Nanobody design against a bacterial toxin

Target toxin: MNYRISNEAFNDLEKIWLYTFENWSLKQADHYFDLLINEIEYLSKNPESGKDYSKIRKGYCRSRVKSHFIFYKINLKDKEIEIIRILHQQMDISTRLDE

Starting nanobody, numbered sequentially along the chain: QVQLVETGGGLVQAGGSLRLSCATSGFISRFYHTGWYRQAPGKERELVASILNSGYTIYADSVKGRFTISRDNAKNTISLEMNSLKPDDTAVYYCNIRRPTRSRLRNWGQGTQVTVSS

The two are predicted to dock like this:
Amino acid sequence: MNYRISNEAFNDLEKIWLYTFENWSLKQADHYFDLLINEIEYLSKNPESGKDYSKIRKGYCRSRVKSHFIFYKINLKDKEIEIIRILHQQMDISTRLDE
Amino acid sequence: QVQLVETGGGLVQAGGSLRLSCATSGFISRFYHTGWYRQAPGKERELVASILNSGYTIYADSVKGRFTISRDNAKNTISLEMNSLKPDDTAVYYCNIRRPTRSRLRNWGQGTQVTVSS
């Protein structure tokens, strides 16, 4: 499948990169960013590999990379996944998904 | 593929100024990491300045207060204004754009030479 990254997920990626850069290094920020992108590409090819999150949010799936969850939806008609949010595991997930 | 063309390099006296420009052949509004790197002979390529999608800017310590990065998404350009230039700033300057996908397919330009004489 193809994938699309929502504006909100773009902002999440940028904030994660910046946080990692400020607290560790450029190399670590780039590495962690690459881990997130690699998982997104993997999910586009294996959309069922994530955890079903529908009981908490209708139509959502979830995958984990280190300390972050990638939340996505599968659009079978368009043969794509949409990356909705990328949130730290310690965040208030319910509140952040409503933004 | 996005192509990059750096311009604005040249020979300048210490204390002088230059403005580098990077024109892109494609849309850059969705890139996460756009910036300028430099490489002096015998040294590794290093980050000089970066501007994030949000507009947040990052500078190497050696250039803070002297260099300013900017981006014009409507014109698909990234600029580096360099003031108070020092001989240590002598290097080939490269524009770089990192896409949100396939970070390993980084786009580099051909580079533009900046030479600062004492």

All structures here, and every gain, loss or lack of change, come from computation rather than measurement.

The first variant combines Tyr32→Phe in CDR1 with Tyr56→Thr in CDR2, and its predicted binding is improved. Tyr32 lies against the target's Phe10 and Phe33; Phe32 keeps both and also reaches Leu13, Glu14 and Trp17. Shedding the hydroxyl plausibly lets the ring settle into this largely hydrophobic patch. Thr56 gives up the tyrosine's contact with target Leu18 and its hydrogen bond to Glu22. The swaps are not tested separately, and both are carried forward.

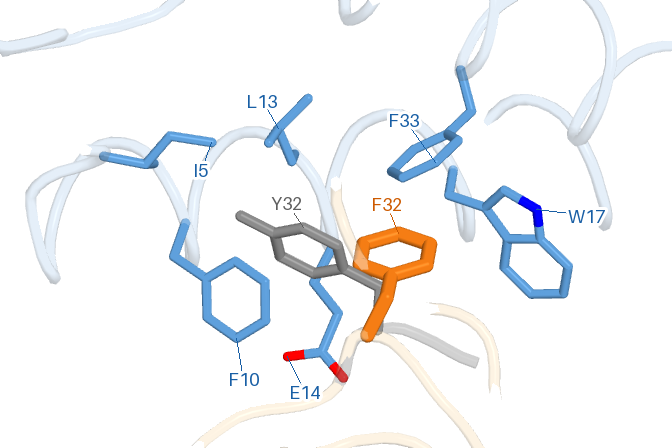
Tyr32→Phe among target Phe10, Leu13, Glu14, Trp17 and Phe33, with the old side chain gray, the new one orange and target residues blue. Each close-up shows one of several predicted models, with close polar atoms joined by dashes; only those that persist from model to model count as bonds in the text.

Phe31→His in CDR1 with Leu52→Asp in CDR2 is expected to reduce affinity sharply, and both are discarded. The complex can no longer be modelled reliably. Phe31 only grazes the target's Phe10, whereas Leu52 rests against its Glu14 and Trp17. The aspartate is therefore the likelier culprit, since it would replace a hydrophobic contact with a negative charge beside a glutamate.

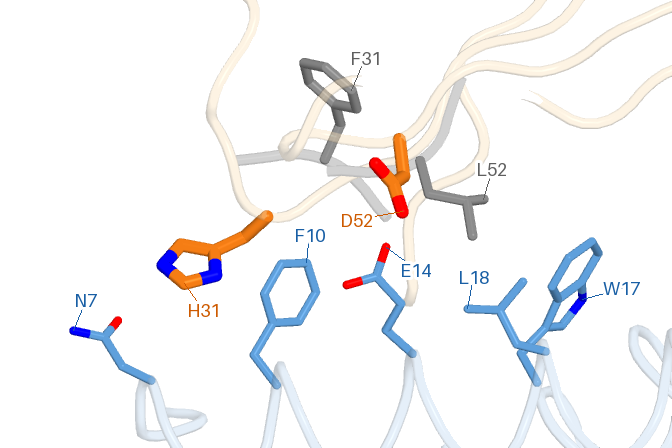
Phe31→His and Leu52→Asp laid onto the earlier design's pose, near target Phe10, Glu14, Trp17 and Leu18.

With Phe32→His and the CDR3 swap Arg102→Asn, the variant ranks lower and is dropped. Its placement on the toxin is uncertain, so only the old contacts offer clues. Histidine is more polar than the phenylalanine that fills the hydrophobic patch, and asparagine cannot reproduce Arg102's salt bridge to target Glu41. Either swap could be responsible.

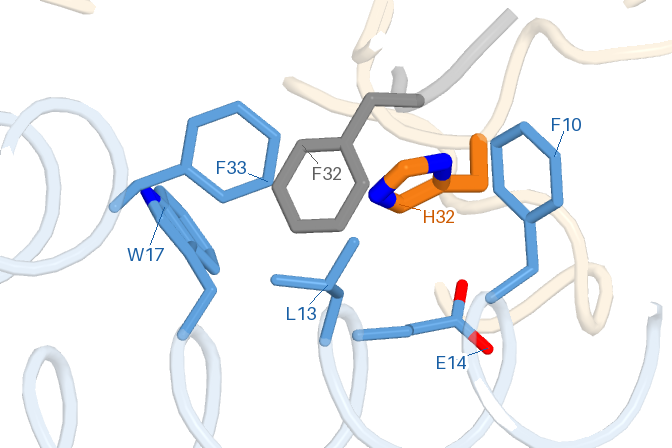
Phe32→His with target Phe10, Leu13, Glu14, Trp17 and Phe33.

Arg98→Asn and Ser103→Asn, both in CDR3, leave predicted binding unchanged and are not kept. Arg98 lies along the target's Asp30 and Phe33 and forms salt bridges with Asp30 and Asp34, while the shorter, neutral asparagine only brushes that surface. Position 103 makes no lasting contact either way. The salt bridges seem to add little, as is common for charge pairs near solvent.

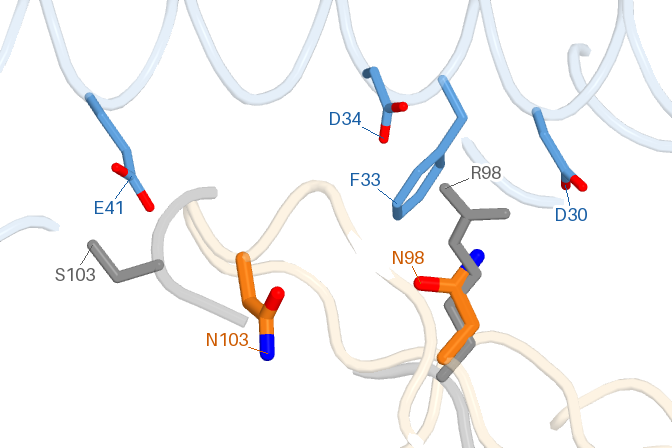
Arg98→Asn and Ser103→Asn near target Asp30, Phe33, Asp34 and Glu41.

Pairing Phe32→Leu with Ser54→Arg in CDR2 is computed to be neutral, so the best design so far stands. Leucine retains the target's Glu14, Trp17 and Phe33 but loses Phe10 and Leu13. Arg54 keeps the backbone hydrogen bond to Glu14 and reaches Asn11, though it loses serine's side-chain bond and sits near the target's positive Lys15. The nanobody's His33 also gains a hydrogen bond to target Asp30, and these gains and losses may cancel.

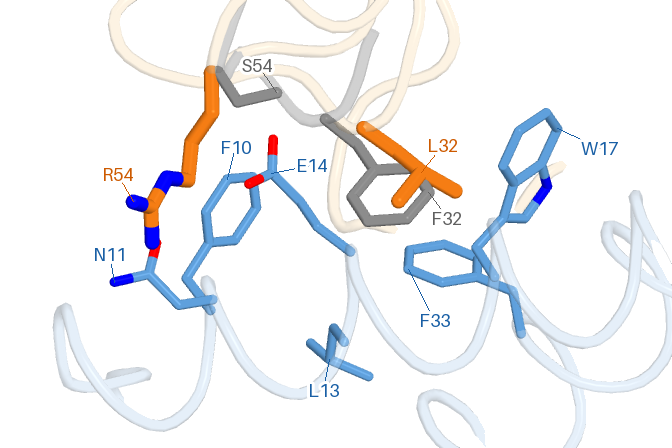
Phe32→Leu and Ser54→Arg with target Phe10, Asn11, Leu13, Glu14, Trp17 and Phe33.

A variant carrying Arg98→Lys and Arg102→Tyr ranks about level and is set aside. Lysine preserves the contacts with target Asp30 and Phe33 but forms a salt bridge only to Asp34. Tyr102 hardly reaches target Glu41, giving up both the salt bridge and a backbone hydrogen bond. Arginine thus looks dispensable at 102, perhaps because its attraction to Glu41 is offset by the target's nearby Lys45.

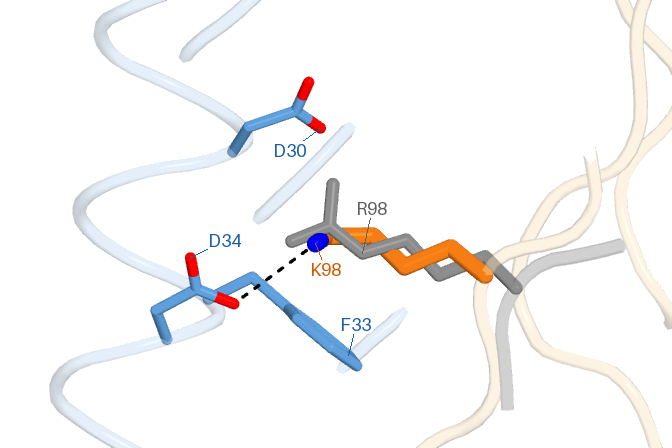
Arg98→Lys beside target Asp30, Phe33 and Asp34.

Leu52→His together with Arg102→Asn is predicted to bind more weakly and is not adopted. No dependable model of the complex emerges. A polar ring may be a poor substitute for leucine against the target's Glu14 and Trp17. However, Asn102 appears in both histidine variants, so it could contribute to both losses, even though tyrosine is tolerated there.

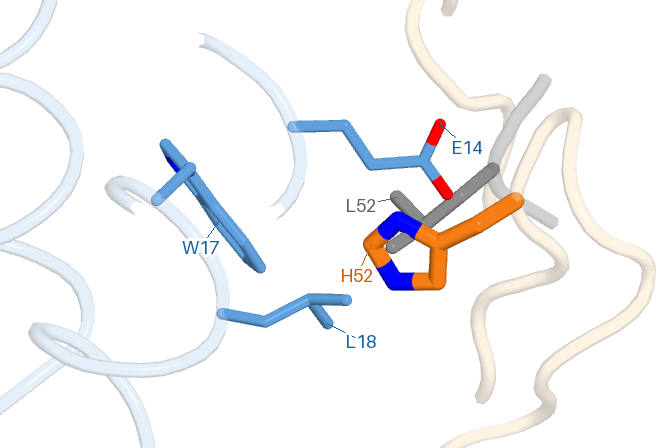
Leu52→His next to target Glu14, Trp17 and Leu18.

For Arg98→Tyr with Pro100→Ala in CDR3, predicted binding is essentially unchanged, and neither is retained. Tyrosine covers the target's Asp30 and Phe33 and offers Asp34 a hydrogen bond in place of the salt bridges, again suggesting that position 98 needs no charge. Ala100 stays against target Phe10, although proline's backbone hydrogen bond to Tyr3 is missing in this model.

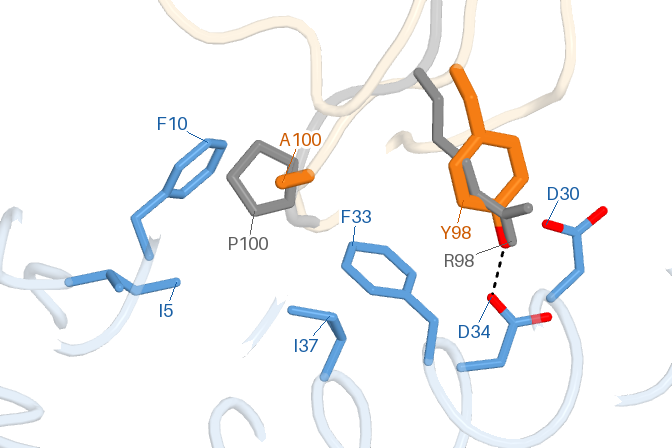
Arg98→Tyr and Pro100→Ala with target Phe10, Asp30, Phe33, Asp34 and Ile37.

Asn53→Asp in CDR2 plus Ser103→Arg is expected to have little effect on affinity, leaving the best design so far in place. Aspartate has nearly asparagine's shape and makes the same contact with target Phe10 and the same backbone hydrogen bond to Glu14. Arg103 finds no stable partner. The nanobody's Arg30 loses its hydrogen bond to the backbone of target Ile5 at no evident cost.

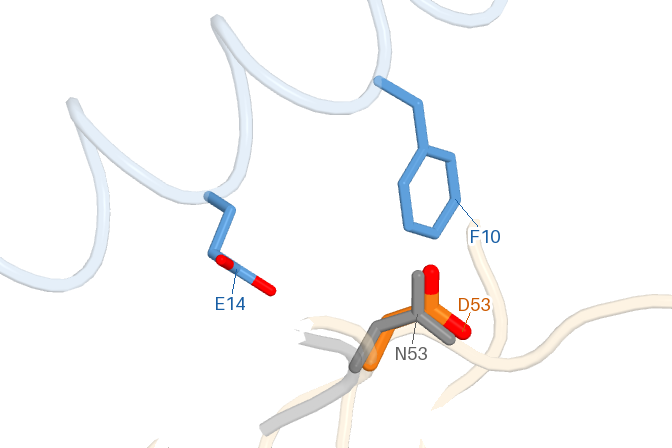
Asn53→Asp beside target Phe10 and Glu14.

His33→Arg in CDR1 with Asn53→Tyr is computed to be strongly favorable, and this becomes the best design so far. Arginine keeps histidine's contact with the target's Trp17 and has the length and charge to form a salt bridge with Asp30. Tyr53 preserves the Phe10 contact and the backbone bond to Glu14 while adding a hydrogen bond to target Asn7. The nanobody's Thr56 now also bonds to Glu14, while its Arg30 lets go of Ile5. Each swap adds a polar link without sacrificing its old contacts, which probably explains the gain, but their shares are unknown.

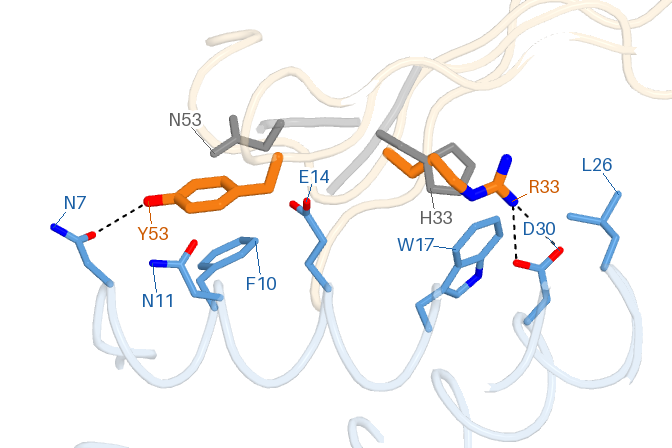
His33→Arg and Asn53→Tyr with target Asn7, Phe10, Glu14, Trp17 and Asp30.

Pro100→Ala, now with Arg102→Pro, is expected to enhance affinity, and both are carried forward. Here Ala100 keeps the backbone hydrogen bond to target Tyr3 and the contact with Phe10. Pro102 trades arginine's hydrogen bonds to Asn38 and Glu41 for close contact with Ile37 and Glu41. The nanobody's Arg104 forms a salt bridge with Glu41, albeit near Lys45. Moving the proline may reshape CDR3 to suit the target helix.

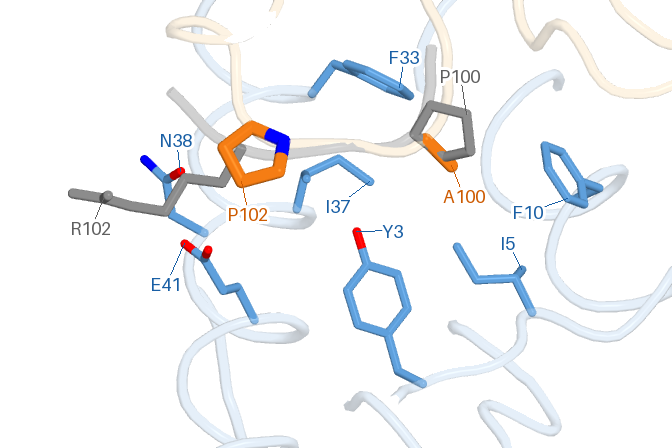
Pro100→Ala and Arg102→Pro with target Tyr3, Phe10, Ile37, Asn38 and Glu41.

Predicted binding is reduced by Phe32→Trp with Thr56→Ile, so both are left behind. Tryptophan still meets the target's Phe10, Trp17 and Phe33 but loses Leu13 and Glu14, and isoleucine has no hydroxyl to offer Glu14. Elsewhere, the nanobody's Tyr53, Pro102 and Arg104 lose their links to target Asn7, Ile37 and Glu41, respectively. Such scattered losses hint that the bulkier ring shifts the whole nanobody.

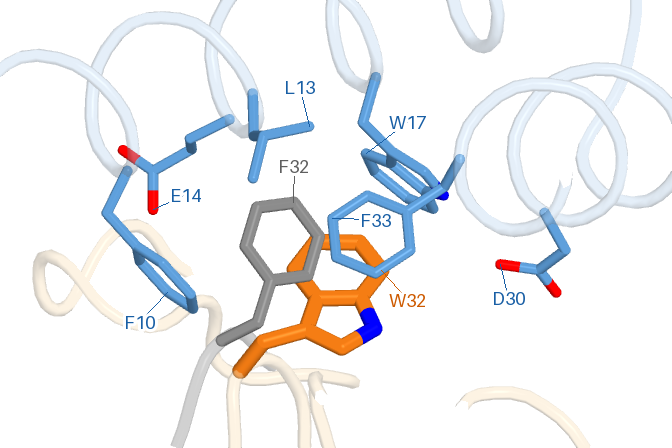
Phe32→Trp among target Phe10, Leu13, Glu14, Trp17 and Phe33.

Ile58→Pro in CDR2 with Arg99→Gln in CDR3 ranks far lower and is discarded. Ile58 sits against the target's Trp17 and Phe21, which proline scarcely reaches, and a new contact between the nanobody's Leu47 and Phe21 does not make up the difference. Position 99 only skims target Phe33 with either side chain. Proline is the likelier cause, since it removes hydrophobic contact and may distort the backbone.

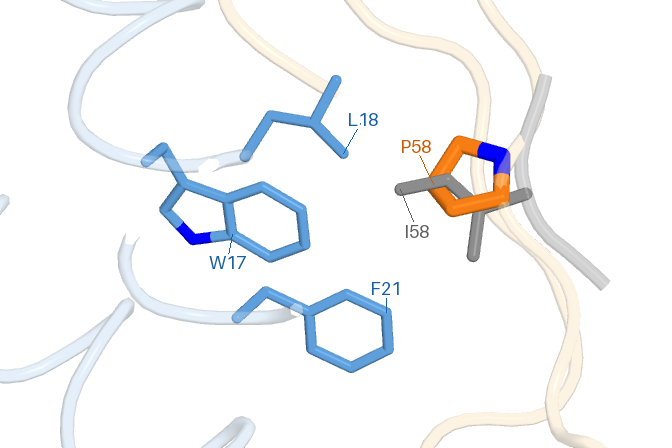
Ile58→Pro near target Trp17, Leu18 and Phe21.

The combination of Tyr53→Arg and Ile58→Tyr is computed to be unfavorable and is not kept. Arg53 maintains the contacts with target Asn7 and Phe10, but both it and the neighboring Ser54 lose their backbone hydrogen bonds to Glu14. Tyr58 touches Phe21 but no longer Trp17. The nanobody's Arg106 gains a salt bridge to target Asp34, apparently too little to offset a looser CDR2.

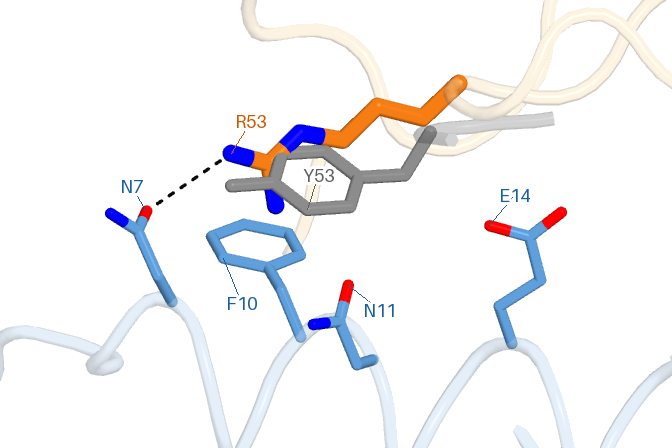
Tyr53→Arg with target Asn7, Phe10, Asn11 and Glu14.

Ser103→Glu and Arg104→Gly in CDR3 leave the ranking much as it is, and neither is adopted. Ser103's faint contact with target Asp34 disappears, as does Arg104's salt bridge to Glu41, and neither new residue engages the toxin. As with Arg102 earlier, losing the bridge may be balanced by relief from repulsion with the target's Lys45.

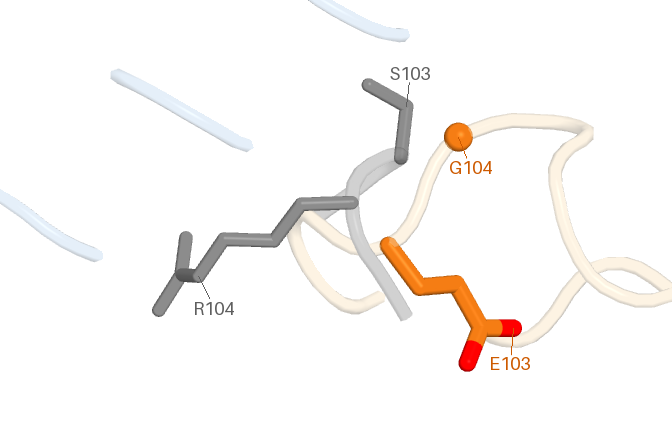
Ser103→Glu and Arg104→Gly, with the old binder laid onto the new pose and no target residue close enough to be drawn.

With Arg30→Asn and Phe31→Val in CDR1, the nanobody is predicted to bind more tightly, making this the best design so far. Asn30 rests against the target's Phe10, which arginine only grazes, and Val31 lightly touches it where phenylalanine has no steady contact. In CDR3, Arg106 gains a salt bridge to target Asp34 as Arg98 loses its own, and Pro102 leaves Ile37. Smaller side chains may seat CDR1 more closely, but these modest changes do not fully explain the gain.

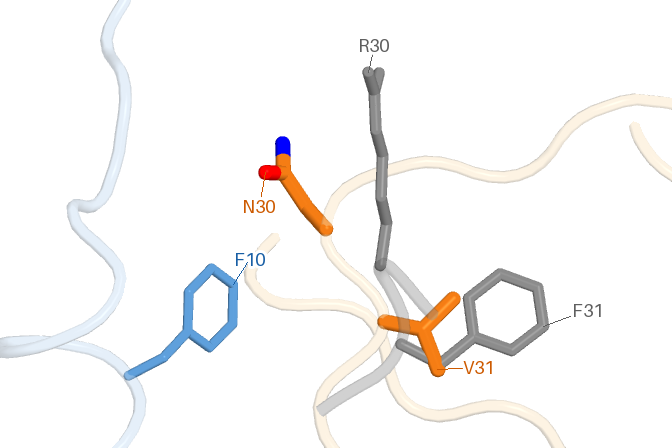
Arg30→Asn and Phe31→Val beside target Phe10.

Asn30→Gln with Leu52→Ile leaves predicted binding about the same and is not taken up. The longer glutamine brushes the target's Tyr3, Ile5 and Phe10 without settling on any. Isoleucine reproduces leucine's contacts with Glu14, Trp17 and Leu18, consistent with a site that suits aliphatic side chains, although the nanobody's Tyr53 loses its backbone bond to Glu14.

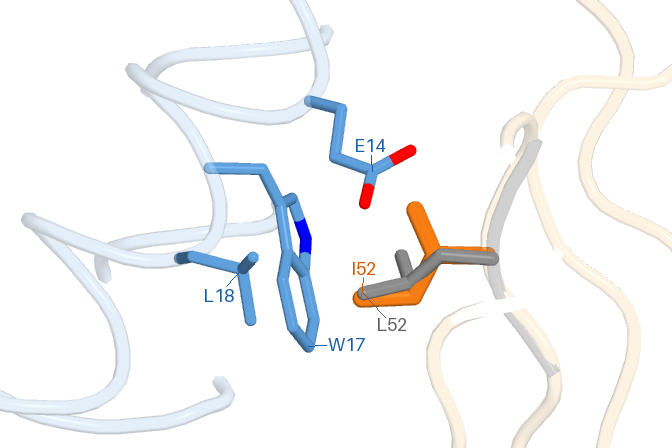
Leu52→Ile against target Glu14, Trp17 and Leu18.

The best design overall carries Arg30→Asn, Phe31→Val, Tyr32→Phe, His33→Arg, Asn53→Tyr, Tyr56→Thr, Pro100→Ala and Arg102→Pro. It ranks far higher than the starting nanobody, and its interface is modelled with confidence.

Final nanobody: QVQLVETGGGLVQAGGSLRLSCATSGFISNVFRTGWYRQAPGKERELVASILYSGTTIYADSVKGRFTISRDNAKNTISLEMNSLKPDDTAVYYCNIRRATPSRLRNWGQGTQVTVSS

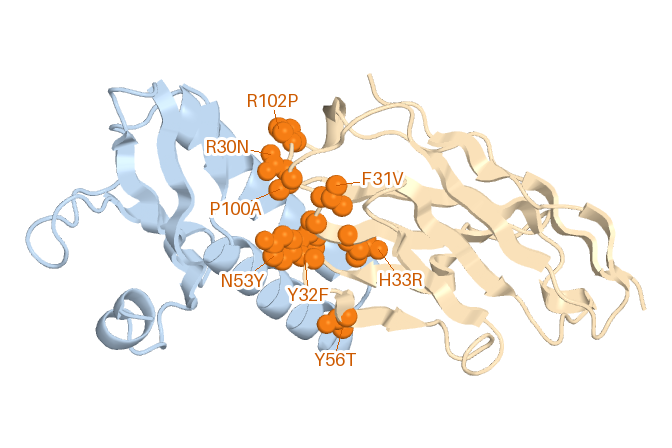
The whole final complex, with the target pale blue, the nanobody pale orange and side chains that differ from the start as orange spheres.

The predictions favor a binder that covers the toxin's hydrophobic helical face, from Phe10 and Leu13 through Trp17, Leu18 and Phe21 to Phe33. On the nanobody, that means a medium-sized nonpolar residue at 32, with phenylalanine making the broadest contact, leucine or isoleucine at 52, and isoleucine at 58. Around this core, they favor Arg33 reaching target Asp30, Tyr53 bonding to Asn7, and hydrogen bonds to Glu14 from the backbone at 53 and 54 and the hydroxyls of Ser54 and Thr56. Compact residues are favored at nanobody positions 30 and 31, as is Ala100 paired with Pro102, while positions 98, 103 and 104 tolerate varied chemistry and their salt bridges seem optional.

Because every swap was tested with a partner, the warnings are inferences. The predictions argue against histidine or tryptophan at nanobody position 32, aspartate or histidine at 52, proline or tyrosine at 58, possibly asparagine at 102, and changes that pull CDR2 away from the target's Glu14 and Trp17.